# Mutations in a minibinder for a Streptococcus RNase H type-1 domain-containing protein

The target is an RNase H type-1 domain-containing protein from Streptococcus, possibly one domain of it.

Target sequence: MNEKIIYFDASTIGHNGNKDREQTKVNVLNESKTPLLLNLDLSEYFTSPYGVESVDDTSGIVILKEGLTNNHGELLALFFAMKIAEQIQAKVICGDSNNAIQYWSKGQYNRKNIKNNETIELIEKVTKQRDNFEKSGGEVRKISGDSNPADLGYHR

Starting binder sequence: QPRWLSRRILRRALRYIKRELASGDMSPAEYVEHFLRLVRVALEHGEGEAVAIALEVLAESDDDDQ

This is the structural model for those sequences.
Amino acid sequence: MNEKIIYFDASTIGHNGNKDREQTKVNVLNESKTPLLLNLDLSEYFTSPYGVESVDDTSGIVILKEGLTNNHGELLALFFAMKIAEQIQAKVICGDSNNAIQYWSKGQYNRKNIKNNETIELIEKVTKQRDNFEKSGGEVRKISGDSNPADLGYHR
Amino acid sequence: QPRWLSRRILRRALRYIKRELASGDMSPAEYVEHFLRLVRVALEHGEGEAVAIALEVLAESDDDDQ
Repeated sequence: MNEKIIYFDASTIGHNGNKDREQTKVNVLNESKTPLLLNLDLSEYFTSPYGVESVDDTSGIVILKEGLTNNHGELLALFFAMKIAEQIQAKVICGDSNNAIQYWSKGQYNRKNIKNNETIELIEKVTKQRDNFEKSGGEVRKISGDSNPADLGYHR
Repeated sequence: QPRWLSRRILRRALRYIKRELASGDMSPAEYVEHFLRLVRVALEHGEGEAVAIALEVLAESDDDDQ
């Protein structure tokens, strides 16, 4: 029996606070590199605390509003992956963000290091979602960026 | 050609916030903020009909919001 595996990534080109910083992009694919975000109704996620600003209707790549960090984007990508896992009954989610996988989605963060209240609100939602996902037999795995089909770093 | 924030997605997002306002789950100030952001972003991505689309969604009856 083939397991359905969902891959997530977020990428930001440029340094936070720099005027030439590009907006964070979010990607969620299966192992065949099929875009999965177009399967979600994104309507709610244009609102706080999620921060979706736009989505490419072909590639399924989501762009976040200005000011949201790469870590916010990785956390949101994981949240979307879990929502999709619910829909297709996938039990394995993979990504390369140690922060999202090992800390923020487990509710472990230093509030002094997070300036945006929306990011804190997202942590709370994603932690709840992850607890439910894992109680249902789901697993979130850390993989290398080189092994992540959703990796957006190639766009450089 | 990439089509950021397609008409379909724009309509669904506008309908969502309209429902949230009507149910009381979103304040009028939040609604206006999100409404204006959706229209602005659609215009920036070349959807010249964004204002007309938003007005169409506002004019929909509650029975047609499905």

All structures and outcomes here are computed predictions, and none has been confirmed by experiment.

1. The binder takes R8L/M26E. R8, in helix 1, has no steady target contact, while loop residue M26 rests against target T47. The variant comes out behind in the prediction and has no reliable pose. A charge may suit the contact with T47 less than methionine does, though R8L could also be responsible.

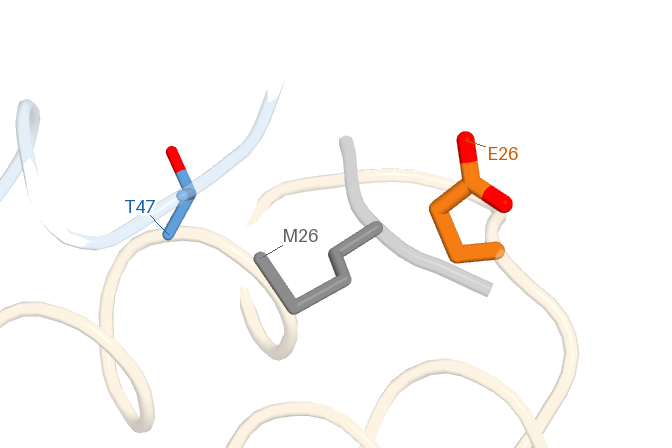
M26E near target T47, overlaid on the parent's pose, with the old side chain gray, the new one orange and target residues blue. Throughout, dashed lines are the polar contacts of just the one model drawn; the text counts only contacts that most of the models share.

2. R3G/S6H alters the binder's N-terminal loop, where R3 forms a backbone-to-backbone hydrogen bond with target D57 and S6 lies against the same residue. Predicted affinity is lower, and the binder's placement is uncertain. Glycine may loosen the loop, or histidine may crowd D57.

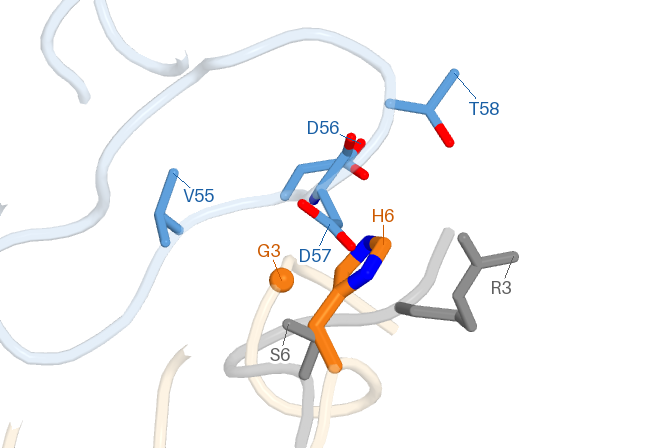
R3G/S6H overlaid on the parent's pose, with target V55, D56, D57 and T58.

3. I17V/L21F changes helix 1, where I17 only grazes target T47 and L21 makes no lasting contact. This design comes out ahead in the prediction and becomes the parent, the base for further mutations. Neither new residue adds a contact, but binder R3 gains a backbone hydrogen bond to target D56, and binder H45 a hydrogen bond to target S54. The benefit may be indirect, through repacking of the binder's helices.

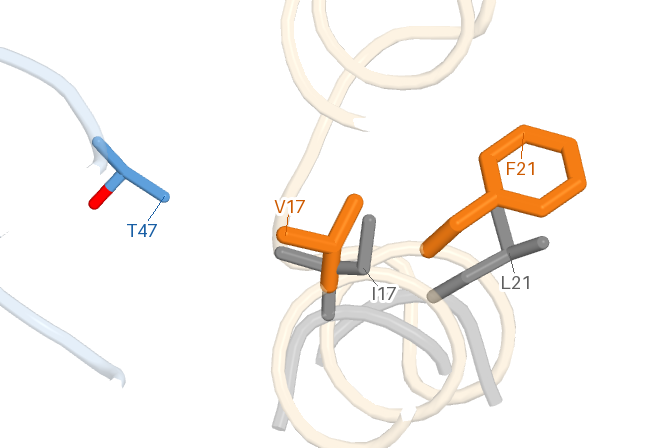
I17V/L21F with target T47.

4. R3H/I9M/H45Q replaces both residues that just gained bonds, along with I9, which sits against target F46 and V55. Predicted affinity is far lower, with no dependable pose. Disturbing the hydrophobic fit of I9 is one plausible cause, but the three effects cannot be separated.

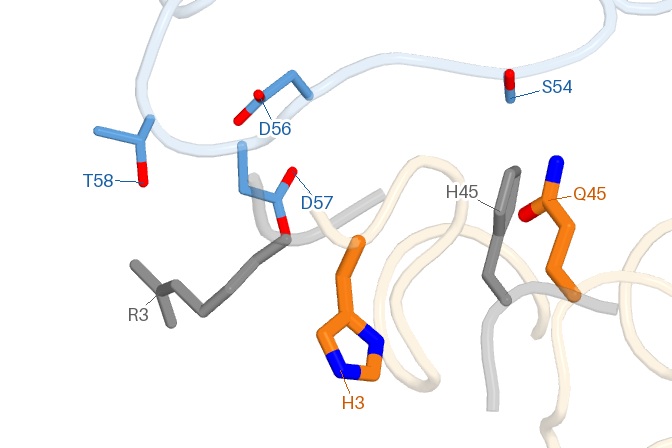
R3H and H45Q with target S54, D56, D57 and T58.

5. L36D/A52R/S61P changes helix 2, helix 3 and the tail, all at positions without steady target contact. The prediction puts it behind the parent. The new residues also stay off the target, yet binder S6 loses target D57 and binder H45 loses target S54. Charges in place of nonpolar helix residues may unsettle the fold.

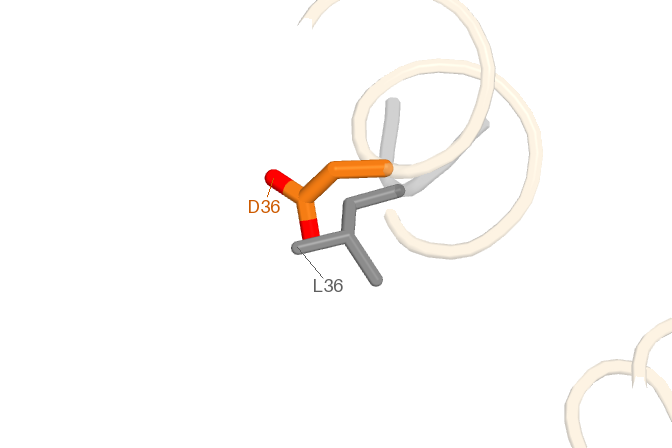
L36D, with no target residue near enough to draw.

6. E33R/D64A removes acidic side chains from helix 2 and the tail, neither in regular contact with the target. The variant falls far behind in the prediction and cannot be placed reliably. The parent's contacts do not explain this.

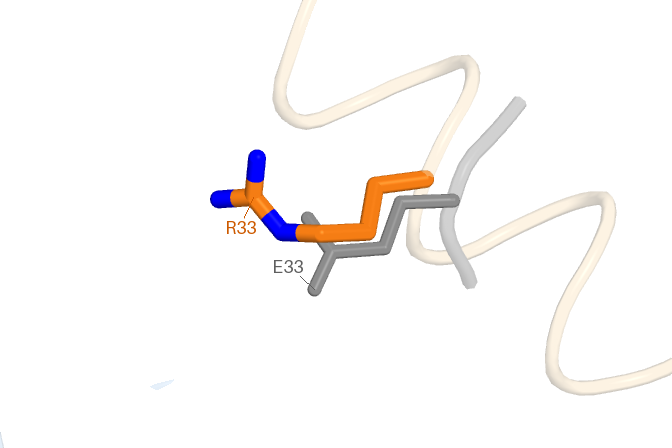
E33R, with no target residue within drawing range.

7. In R3Q/W4H, R3 bonds through backbone to target D56 and D57, and W4 spreads across target strand residues S54, V55, D56, I61 and I63. Predicted affinity is much lower, and no clear pose emerges. The smaller, more polar histidine probably cannot cover the surface that tryptophan does, although R3Q may contribute.

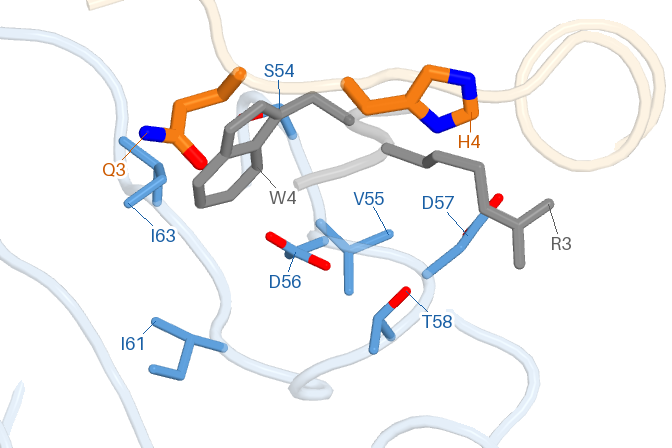
R3Q/W4H with target S54 to T58, I61 and I63.

8. R7P/R12K falls in helix 1. R7 has no steady partner, whereas R12 lies against target D41, forms a salt bridge with it and has a backbone hydrogen bond to target S43. The pair comes out behind in the prediction. K12 keeps only the S43 bond, and binder R3, L5 and S6 lose contacts with target D56, V55 and D57, respectively. Proline may distort the adjoining loop.

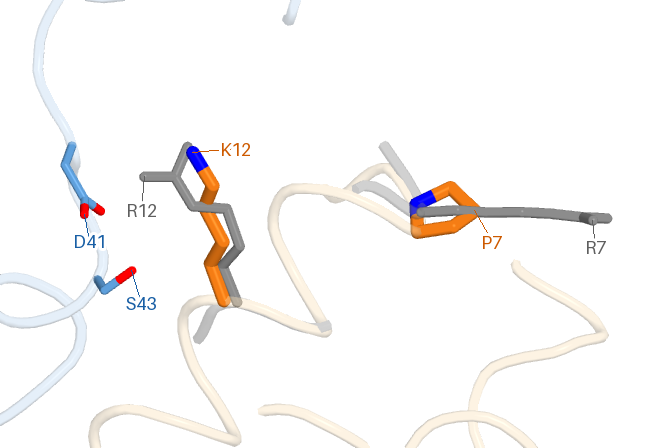
R7P/R12K with target D41 and S43.

9. R12K/E33R again replaces the partner of target D41, now together with the noncontacting E33. Predicted affinity is far lower. K12 holds only target S43, and R33 brushes target S48. Binder W4 and R37 gain hydrogen bonds to the target backbone, while R3 loses target D56 and S6 loses target D57. Both variants carrying E33R fare very poorly, which casts suspicion on that charge reversal without isolating it.

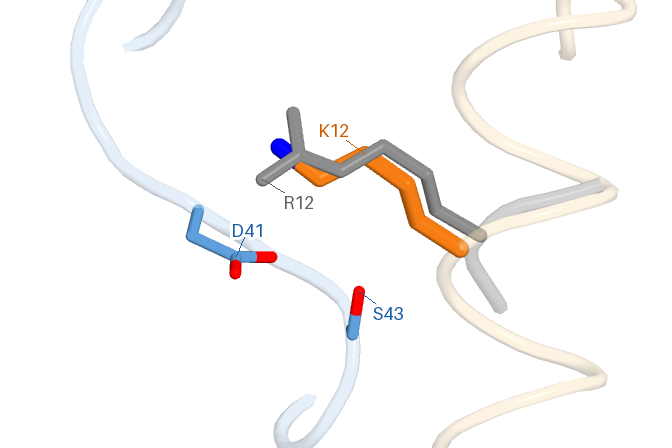
R12K with target D41 and S43.

10. L5H replaces a leucine that leans on target F46 and pairs its backbone with target V55. The variant comes out behind in the prediction. H5 keeps the backbone bond but loses F46, and binder W4 no longer rests on target S54 and V55. A nonpolar side chain here seems to help seat the neighboring tryptophan.

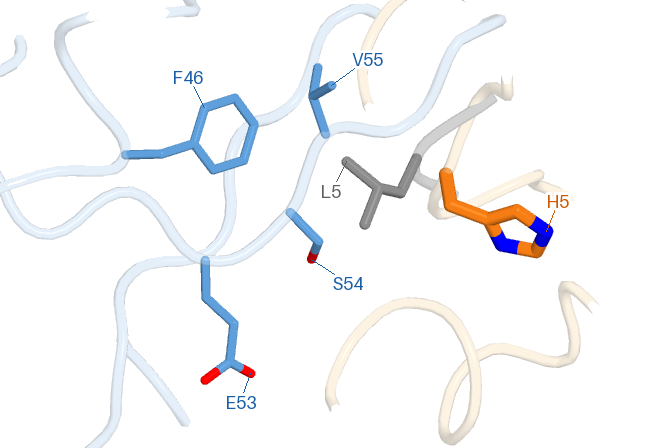
L5H with target F46, E53, S54 and V55.

11. R12K/E44R/E47N combines the lysine swap beside target D41 and S43 with mutations of two binder glutamates that lack steady contacts. Predicted affinity is higher, and all three are carried forward. K12 keeps both the D41 salt bridge and the S43 bond, R44 bridges to target E53, and N47 stays free. Binder R8 also gains a salt bridge to target D57. A less negative binder plausibly suits this acidic surface, though no single mutation can take the credit.

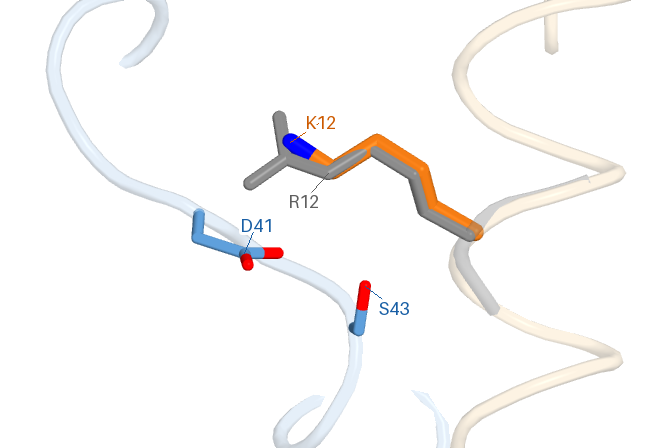
R12K beside target D41 and S43.

12. R3T/W4K/H34N changes two loop residues lying along the target strands and D57, plus H34, which touches target T47. The design lands far behind the parent in the prediction, without a trustworthy pose. As in step 7, losing the broad tryptophan ring is a likely cause.

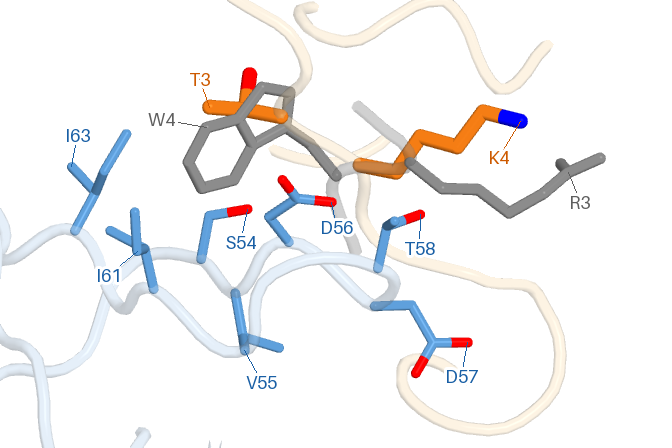
R3T and W4K overlaid on the parent's pose, with target S54 to T58, I61 and I63.

13. R3E/L5F replaces the arginine beside target D56 and D57 and the leucine on target F46. Predicted affinity is much lower, and the pose is unresolved. Glutamate may be repelled by the two aspartates, and phenylalanine may be too bulky for the leucine's place.

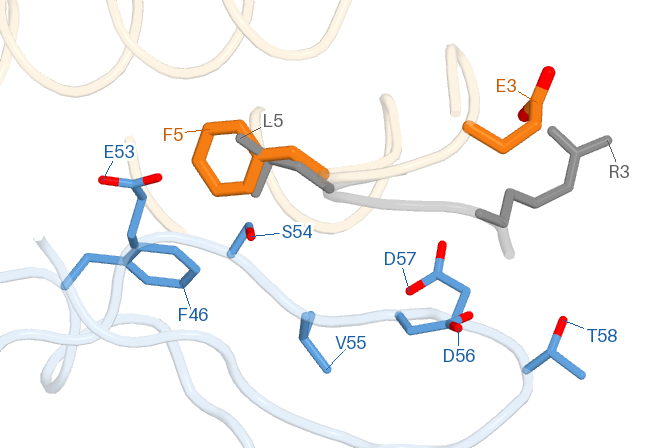
R3E/L5F with target F46 and E53 to T58.

14. Y16A trims a helix 1 tyrosine that lies across target S43, E44 and T47. This mutation alone leaves the design far behind in the prediction, with no settled placement. The large ring appears to be an anchor, covering a surface that alanine cannot reach.

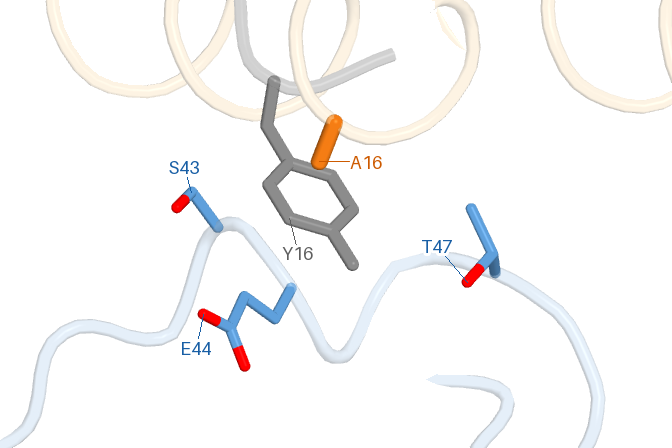
Y16A with target S43, E44 and T47.

15. Q1S/R3K/I9Y affects Q1, with its backbone hydrogen bond to target T58, R3 beside target D56 and D57, and I9, now against target F46, V55 and D57. Predicted affinity is far lower, and no reliable pose is found. Tyrosine may be too large and polar for the isoleucine's site.

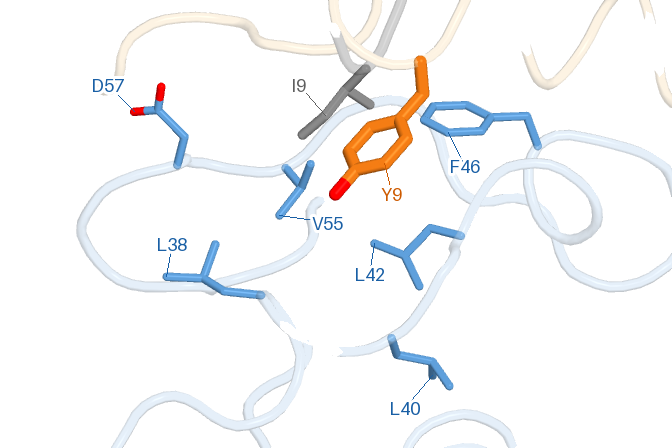
I9Y with target L38, L40, L42, F46, V55 and D57.

16. R44M replaces the arginine that forms a salt bridge with target E53. Predicted affinity is about unchanged, and the parent keeps R44. M44 makes no steady contact, so the bridge seems to add little and is unlikely to explain step 11 by itself.

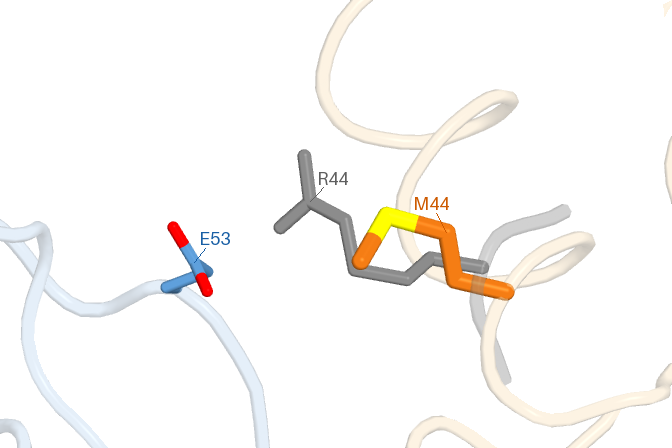
R44M with target E53.

17. R3K alone changes the residue with backbone hydrogen bonds to target D56 and D57. It comes out ahead in the prediction and becomes the parent. K3 retains both bonds and also settles against D57, probably fitting more closely while keeping a favorable charge. This points to I9Y or Q1S as the source of the loss in step 15.

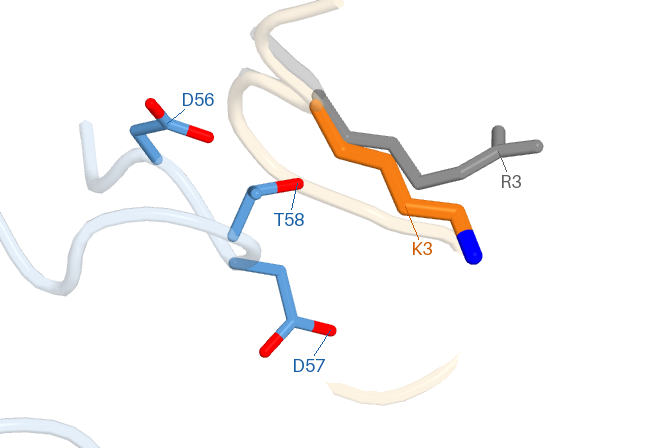
R3K with target D56, D57 and T58.

18. L5K/R8E/H34N alters L5 on target F46, R8 in its salt bridge with target D57, and H34 on target T47. Predicted affinity is much lower, and the binder has no definite pose. Lysine at a hydrophobic contact and glutamate facing an aspartate could each be costly.

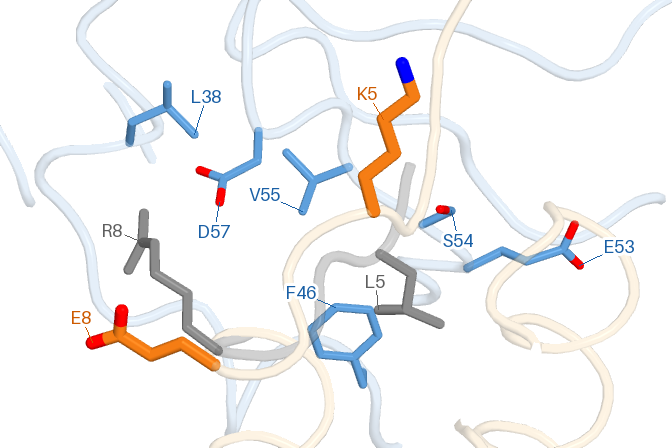
L5K and R8E overlaid on the parent's pose, with target L38, F46, E53, S54, V55 and D57.

19. W4F/S6T/Y16H changes W4 on the target strands, S6, now hydrogen-bonded to target D57, and Y16 on target S43, E44 and T47. The variant comes out far behind in the prediction, its placement uncertain. Smaller rings may be insufficient at one or both aromatic positions, though S6T cannot be excluded.

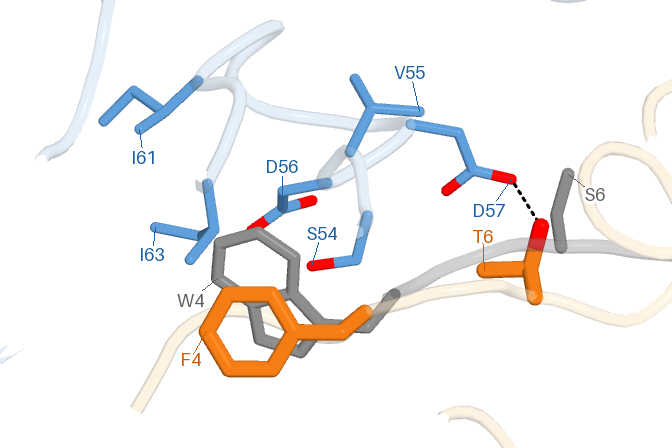
W4F and S6T with target S54 to D57, I61 and I63.

The best design overall comes from step 17 and carries R3K/R12K/I17V/L21F/E44R/E47N. Its predicted affinity is far higher than the starting binder's, and its interface is modelled with confidence.

Final binder sequence: QPKWLSRRILRKALRYVKREFASGDMSPAEYVEHFLRLVRVALRHGNGEAVAIALEVLAESDDDDQ

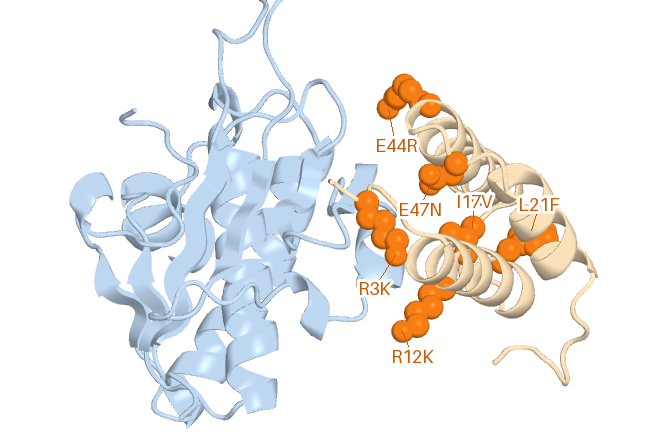
The final complex, with the target pale blue, the binder pale orange and side chains that differ from the start as orange spheres.

The predictions favor a binder that covers target F46 and the strand around V55 with well-fitted nonpolar side chains. Binder L5, I9, A13 and L38 gather on F46, W4 spans the target strands, and Y16 covers target S43, E44 and T47. Single mutations support leucine at position 5 and a large ring at 16, while the case for tryptophan at 4 and isoleucine at 9 rests on combined mutations.

The predictions also favor an N-terminal loop that makes backbone hydrogen bonds along target V55 to T58, with lysine at binder position 3 and with S6 and R8 meeting target D57. Outlying salt bridges seem less important: the one to target E53 is dispensable, and the one to target D41 is absent from the best design. Changes to avoid, mostly judged from combinations, are smaller side chains at binder positions 4 and 16, polar or bulkier ones at 5 and 9, acidic residues facing target D56 and D57, and arginine at binder position 33.